Target, a PRC-barrel domain-containing protein from Cuniculiplasma (possibly a single domain of it): MISTDALIEKPVYTEKGVLVGNVYDVILDFESGNVYGLLIKDTNSNVVSEGIPISIPFRWIKSIGDAILLLTFPEKVSYNRREVN

Starting nanobody (VHH): QVQLVESGGGSVQAGGSLRLSCAASGSTSSILAMGWFRQAPGKEREGVAALTARSGTTYYANSVKGRFTVSLDNAKNTVYLQMNSLKPEDTALYYCAAFAVRGFGSSRPLSPQYWGQGTQVTVSA

Co-folded model of the target and the binder:
């Protein structure tokens, strides 16, 4: 049976240990024939404005185990009020 | 290990139809997406169509949109490529491929890790 359990439904955490959401599906970069990244459908509104769906580029992934850890993730921001280091 | 076996290739006149099948066996629980690639003589291999296993999101090359349909029968572990309105430029060796996570420990993009042996499609004018 073709299954998706290698990545699907795994929790994704920021580098600071904050839950972003669970993997819903993969996104292909079809022109290159590669996986582009991960789609997270239901996101944590504390780190993603309005809890909207987001894509995580595969290059941001640090490790995949029982959970997916990211190398980096942008802070939740307003374009008018971003305070970056 | 995953094994992929294509079938359904053959010769057809322009305007005809063919349906390719790709049966997957082995450790299929690691498959994230499956697709079809093709290579004509003297040309680079190119993507034709693919779908993701979870939601069935489909991808098509612009040259085949509206003519080809990719689908999955999960009960049979088989992906299909329905090819309609075939043209001579569709002549190629068609490969089934699977995107899987194996030996993963980096953030690098995944290319297809498993390939079939290919099935020939020939479209005469």
């Amino acid at each position: 049976m073709i299954s998706t359990d290698a990545l699907i439904e795994k929790p994704v955490y920021t580098e600071k240990g904050v839950l972003v959401g669970n993997v819903y599906d993969v996104i292909l970069d079809f022109e290159s024939g590669n996986v582009y990244g991960l789609l997270i459908k239901d996101t944590n509104s504390n780190v993603v404005s309005e809890g909207i769906p987001i894509s995580i580029p595969f290059r941001w992934i640090k490790s995949i185990g029982d959970a997916i850890l990211l190398l980096t993730f942008p802070e939740k921001v307003s374009y008018n009020r971003r305070e970056v280091n | 290990q995953v094994q992929l076996v294509e079938s359904g290739g053959g010769s057809v006149q322009a305007g005809g139809s063919l349906r390719l099948s790709c049966a997957a066996s082995g450790s299929t629980s690691s498959i994230l997406a499956m697709g079809w690639f093709r290579q004509a003589p003297g040309k680079e291999r190119e993507g034709v169509a693919a779908l993701t296993a979870r939601s069935g999101t489909t991808y098509y090359a612009n040259s085949v949109k509206g003519r080809f349909t990719v689908s999955l029968d999960n009960a049979k572990n088989t992906v299909y490529l329905q090819m309609n309105s075939l043209k001579p430029e569709d002549t190629a060796l068609y490969y089934c491929a699977a995107f899987a996570v194996r030996g993963f420990g980096s953030s690098r993009p995944l290319s297809p890790q498993y390939w079939g042996q290919g099935t020939q499609v020939t479209v005469s004018a």

The site ran from the target's N-terminal loop (Met1 to Ile8), across the strands carrying Tyr24 to Val35, to the region around helical Phe58. The nanobody's CDR1 lay along the N-terminus, CDR2 faced target Asp25 and Phe30, and CDR3 reached target Val35, Phe58 and Ile64. All structures and binding effects described here were computed, not measured. Numbering is sequential along each chain rather than by an antibody scheme, and residues belong to the nanobody unless marked as the target's.

Round 1 tested A50E+R108K. Ala50 in CDR2 packed against target Phe30, while Arg108 in CDR3 only grazed target Phe58. The pair was predicted to weaken binding sharply, and no reliable pose emerged. Forcing a charged glutamate against an aromatic ring was the likelier cause, although the mutations were not separated.

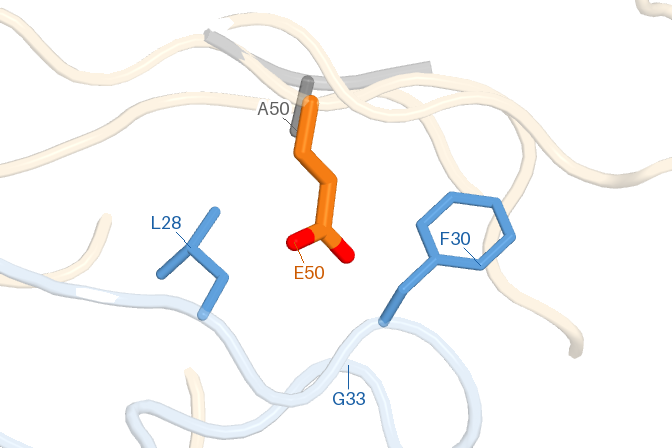
A50E near target Leu28, Phe30 and Gly33, with the old side chain gray, the new one orange and target residues blue. Each close-up shows one of several predicted models, with close polar atoms joined by dashes; the text goes by what most predictions agree on, which may be fewer bonds.

Round 2 made S55T in CDR2, where serine hydrogen-bonded to target Asp25 through both backbone and side chain. Predicted binding was essentially unchanged, and the starting design remained the current lead. Threonine kept a hydroxyl bond to Asp25 and packed on target Tyr24 and Asp25, perhaps offsetting the lost backbone bond.

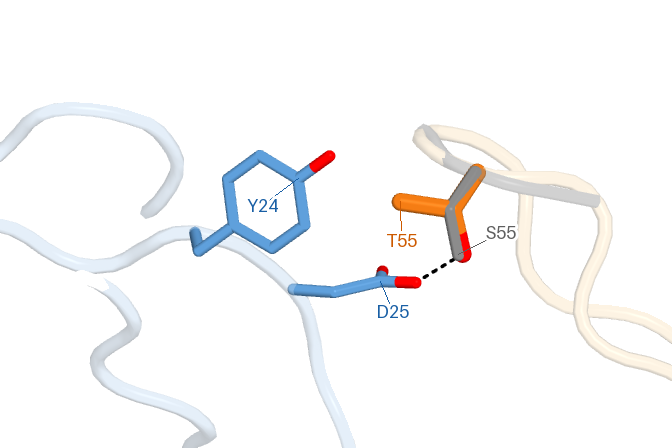
S55T beside target Tyr24 and Asp25.

Round 3 combined L32K+R54G. Leu32 in CDR1 rested on target Leu7 and Val26. Arg54 in CDR2 lay against target Ile8, Tyr24 and Asp25, bonded to the Tyr24 backbone and formed a salt bridge with target Glu9. Binding was predicted to weaken greatly, and the complex could not be modelled with confidence. Either a charge in a hydrophobic patch or the loss of arginine's contacts could have been responsible.

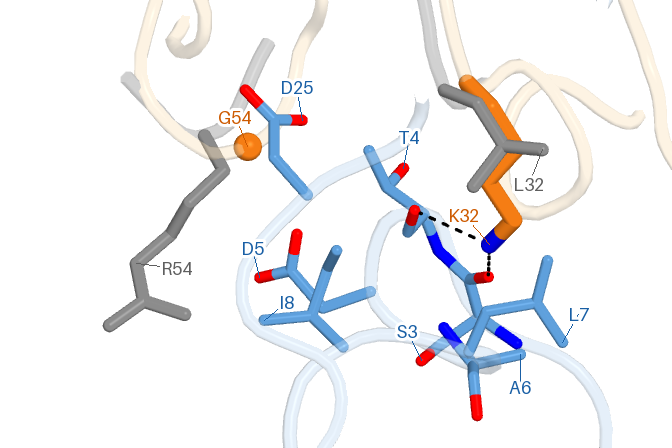
L32K+R54G with target Leu7, Ile8, Asp25 and nearby residues.

Round 4 tried S29Q+P109F. Ser29 in CDR1 skimmed the target's N-terminal loop, and Pro109 in CDR3 brushed target Asn34, Val35 and Phe58. The prediction showed no real change in binding, so neither was kept. Gln29 made a backbone hydrogen bond with target Asp5 and Phe109 packed on target Asn34, apparently to little net effect.

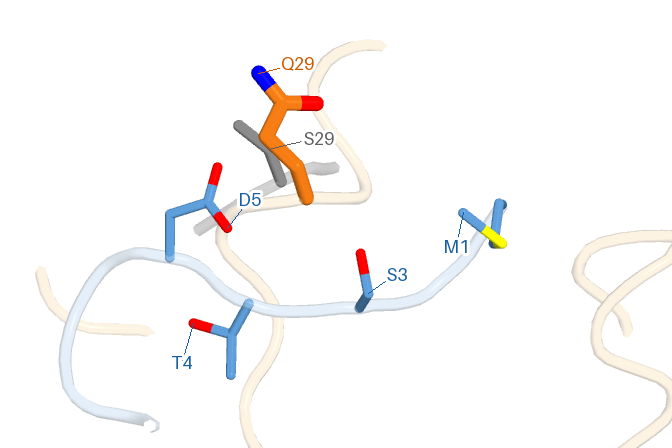
S29Q alongside target Met1, Ser3, Thr4 and Asp5.

Round 5 brought T28I+R54G, again removing the arginine that reached target Glu9. Thr28 in CDR1 packed on target Ile2 and hydrogen-bonded to the backbones of target Met1 and Ser3. This combination was predicted to strengthen binding and became the current lead. Ile28 covered both Met1 and Ile2, a plausible hydrophobic match, and kept the Ser3 bond. Gly54 bonded through its backbone to target Asp25, and Ser29 paired with the backbone of target Ala6, although some framework contacts with the N-terminus disappeared. The salt bridge thus looked dispensable, casting suspicion on L32K in round 3.

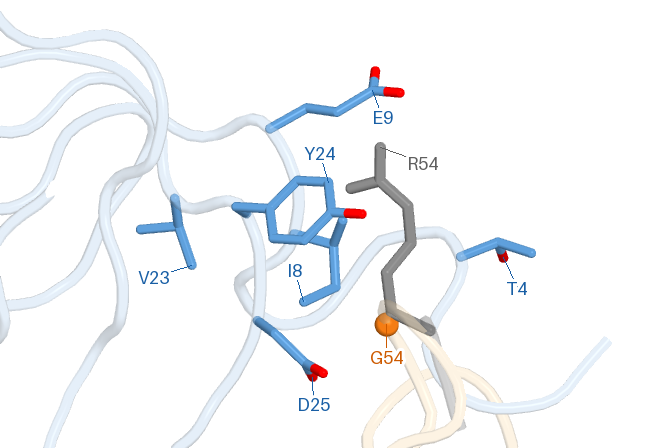
R54G near target Ile8, Glu9, Tyr24 and Asp25.

Round 6 changed CDR3 with F99M+F104I. Phe99 sat on target Gly33, Asn34 and Val35, and Phe104 on target Phe58, Ile61, Ser63 and Ile64. Together they were predicted to weaken binding. Met99 no longer reached Gly33, while Ile104 gained target Leu7 but let go of Ile61 and Ser63. Broad aromatic rings may have filled these surfaces better than aliphatic chains.

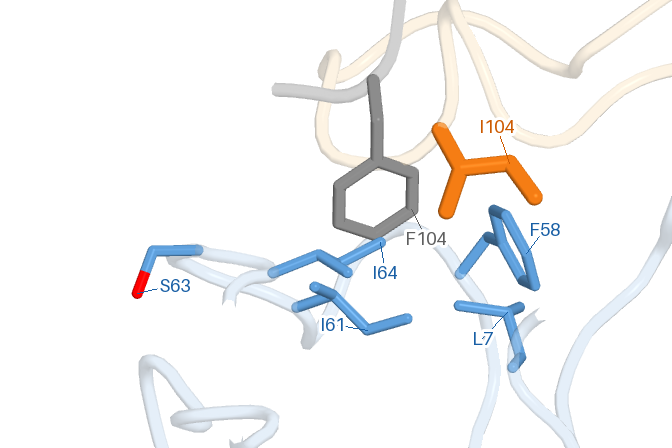
F104I among target Leu7, Phe58, Ile61, Ser63 and Ile64.

In round 7, G54T+L110F altered the glycine bonded to target Asp25 and a CDR3 leucine that paired backbones with target Val35 and packed on Val35 and Phe58. Weaker binding was predicted. With no trustworthy pose to inspect, crowding at either position remained only a guess.

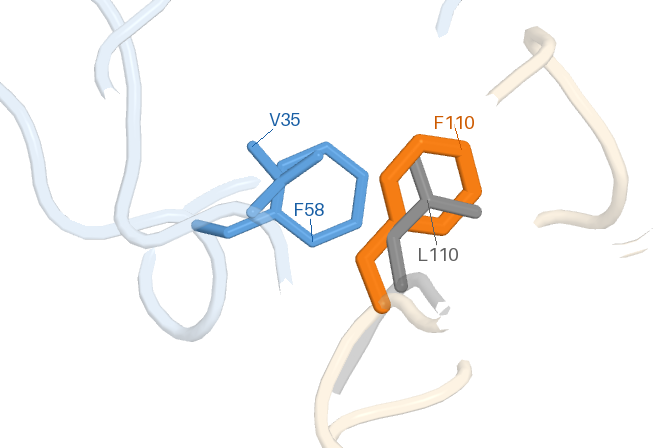
L110F next to target Val35 and Phe58.

Round 8 applied S55T+G105N. Ser55 by then packed on target Tyr24 and Asp25 as well as bonding to Asp25, whereas Gly105 in CDR3 had no stable contact. The pair was predicted to strengthen binding, and both were carried forward. Thr55 preserved serine's interactions and Asn105 found no steady partner, but Ser106 now bonded to the backbone of target Ile61, and Ser29 to that of target Asp5. Since S55T had been neutral on the starting design, Asn105 may have helped by shaping CDR3, though it was never tested alone.

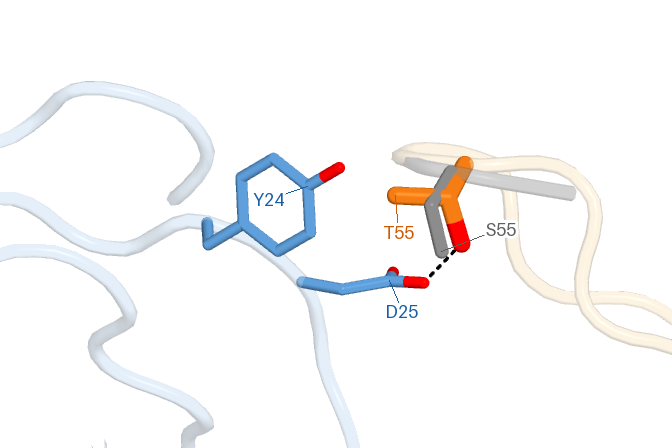
S55T with target Tyr24 and Asp25.

Round 9 introduced F99W, at the ring lying over target Gly33, Asn34 and Val35. It was predicted to strengthen binding, giving a new current lead. Tryptophan packed on target Leu28, Gly33 and Val35 and hydrogen-bonded to the Gly33 backbone, while Ser29 added a side-chain bond to target Asp5. The indole probably suited this spot by offering both a wider face and an NH donor, which phenylalanine and methionine lack.

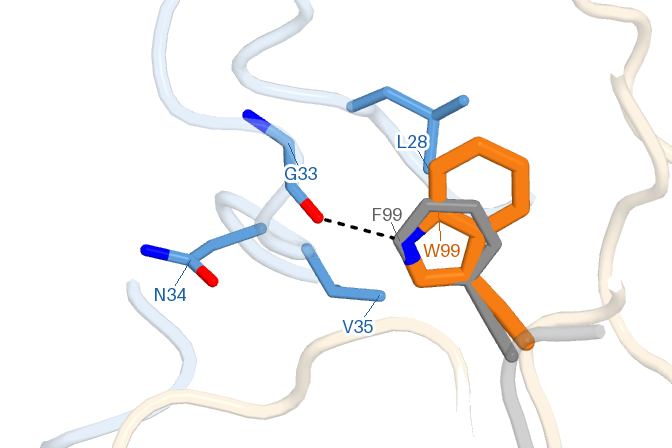
F99W against target Leu28, Gly33, Asn34 and Val35.

Round 10 tested G54Y+S111L. Gly54 held its backbone bond to target Asp25, and Ser111 in CDR3 lay at the edge of target Gly33 and Asn34. The mutations were predicted to weaken binding. Tyr54 packed on target Ile8 and Leu111 on Gly33 and Asn34, but positions 54 and 55 lost their backbone bonds to Asp25, and Ser29 lost bonds to target Asp5 and Ala6. The added bulk seemed to cost more than it contributed.

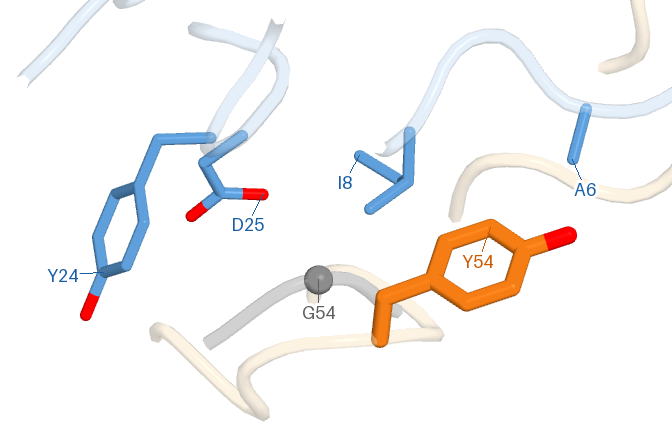
G54Y near target Ala6, Ile8, Tyr24 and Asp25.

Round 11 made S106R, replacing the serine bonded to the backbone of target Ile61. Predicted binding held about level, and serine stayed. Arginine bonded to the backbone of target Arg59 instead and packed on target Leu71, while Ser29 lost its side-chain bond to target Asp5, in what looked like an even trade.

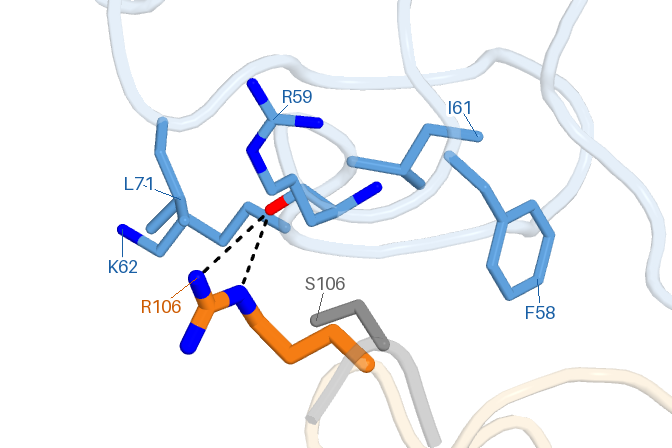
S106R among target Phe58, Arg59, Ile61, Lys62 and Leu71.

Round 12 paired G56V+N105L. Gly56 in CDR2 scarcely met target Asp25, and Asn105 only skirted target Phe58. The result was a predicted weakening of binding. Neither new side chain engaged the target appreciably, yet Phe104 came away from target Phe58 and Ile64, and Ser106 lost its bond to target Ile61. This was consistent with position 105 supporting its neighbours, though G56V could have contributed.

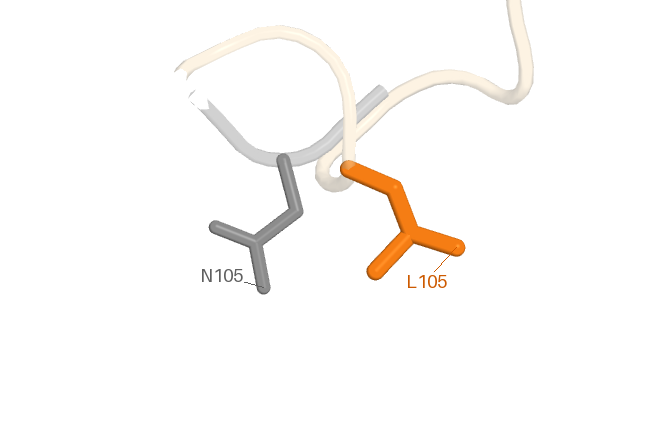
N105L, with no target residue close enough to be drawn.

Round 13 tried I28T+A53T. Ile28 covered target Met1 and Ile2, and Ala53 in CDR2 lightly touched target Ile2 and Ser3. Binding was predicted to weaken. Thr28 regained its bond to the Met1 backbone but stopped packing on that residue, and Thr53 remained peripheral. Ser29 and Ile31 lost bonds to target Asp5 and Ser3, respectively. As in round 5, the comparison suggested a preference for isoleucine at 28 without isolating it.

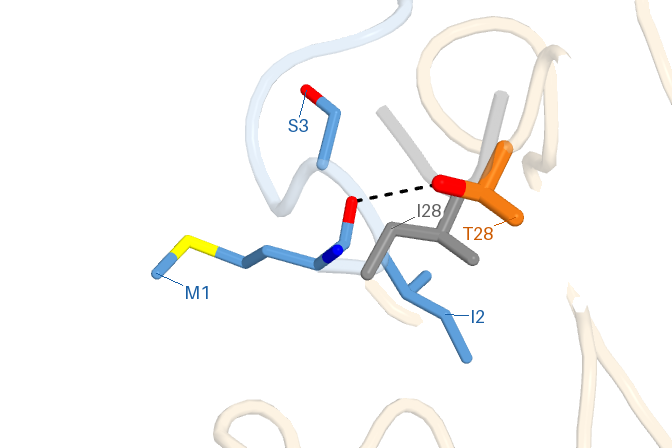
I28T beside target Met1, Ile2 and Ser3.

Round 14 combined F104K+S111N. Phe104 nestled against target Phe58, Ile61 and Ile64, while Ser111 bordered target Gly33 and Asn34. This pair was predicted to weaken binding. Lys104 made only glancing contact with Ile64, Ser106 lost its bond to Ile61, and Asn111 stayed marginal. Trading a ring for a charge on a hydrophobic surface was the probable cause.

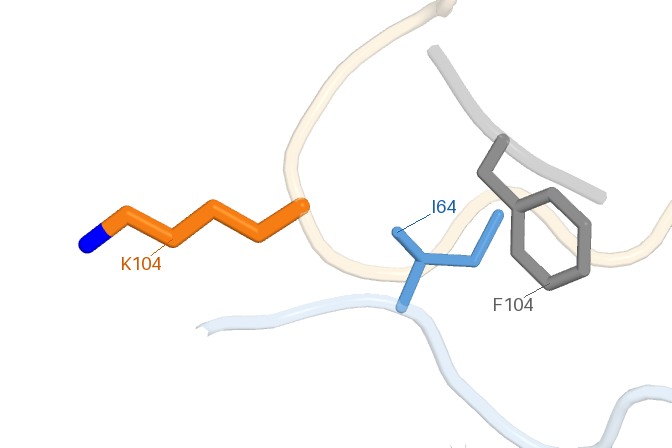
F104K near target Ile64, with the old binder laid onto the new pose.

Round 15 made G54D, at the glycine whose backbone bonded to target Asp25. The mutation was predicted to weaken binding. Aspartate packed on target Thr4 and Ile8, but the Asp25 bond vanished, as did bonds from CDR1 to target Ser3, Asp5 and Ala6. Repulsion from Asp25 may have mattered, but the uncharged replacements in rounds 7 and 10 also accompanied losses, suggesting that the loop fitted best without a side chain here.

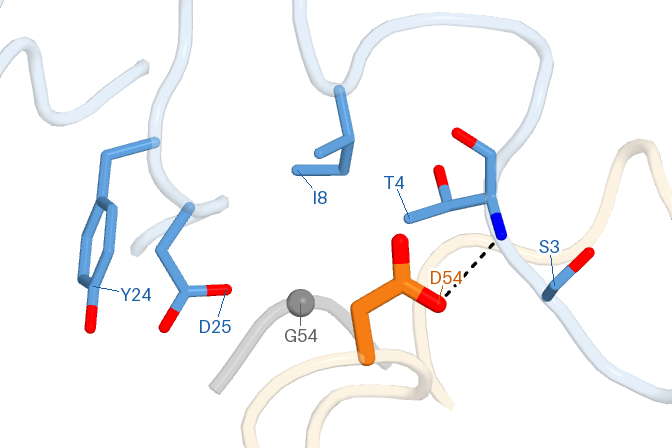
G54D near target Thr4, Ile8, Tyr24 and Asp25.

Round 16 tested T52Y+R108M. Thr52 in CDR2 hydrogen-bonded to target Asp25 and packed on Asp25 and Val26, while Arg108 brushed target Phe58. A large loss of binding was predicted, and the pose was too uncertain to interpret. Tyrosine was probably too big for threonine's place, although Arg108 had also been replaced in round 1 and might have mattered indirectly.

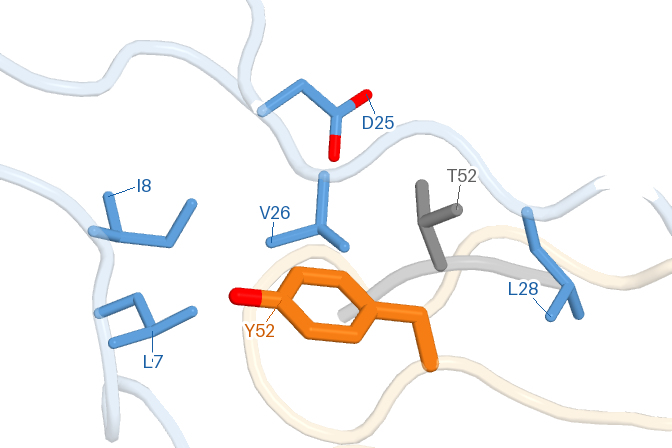
T52Y among target Leu7, Ile8, Asp25, Val26 and Leu28.

The best design came from round 9 and carried T28I+R54G+S55T+F99W+G105N. It was predicted to bind far more strongly than the start, with moderate confidence in its modelled interface.

Its sequence: QVQLVESGGGSVQAGGSLRLSCAASGSISSILAMGWFRQAPGKEREGVAALTAGTGTTYYANSVKGRFTVSLDNAKNTVYLQMNSLKPEDTALYYCAAWAVRGFNSSRPLSPQYWGQGTQVTVSA

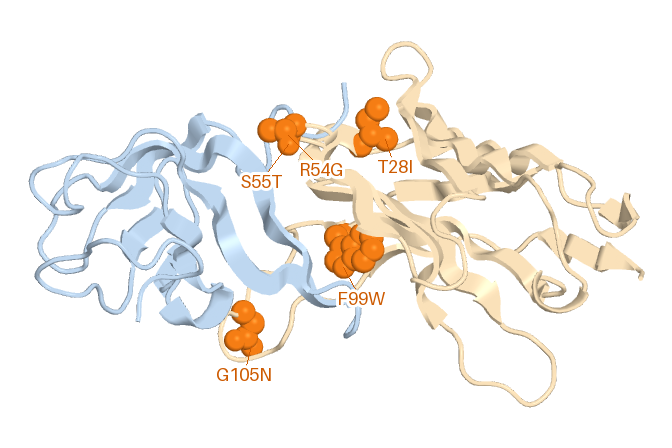
The whole final complex, with the target pale blue, the binder pale orange and side chains that differ from the start as orange spheres.

Overall, the predictions favored hydrophobic cover anchored by hydrogen bonds, many involving backbone. Ile28 and Ile31 covered the target's N-terminal residues, Leu32 met target Leu7 and Val26, and Ala50 and Tyr59 met target Phe30. Target Asp25 was best served by small hydroxyl residues at 52 and 55 and glycine at 54. In CDR3, the predictions favored tryptophan at 99 over target Leu28, Gly33 and Val35, an aromatic ring at 104 against target Phe58, Ile61 and Ile64, and leucine at 110 on target Val35, with Asn105 possibly helping indirectly. They argued against charges at 32, 50 or 104, bulk at 52, and aspartate, threonine or tyrosine at 54, though of these warnings only the one about aspartate rested on a single mutation.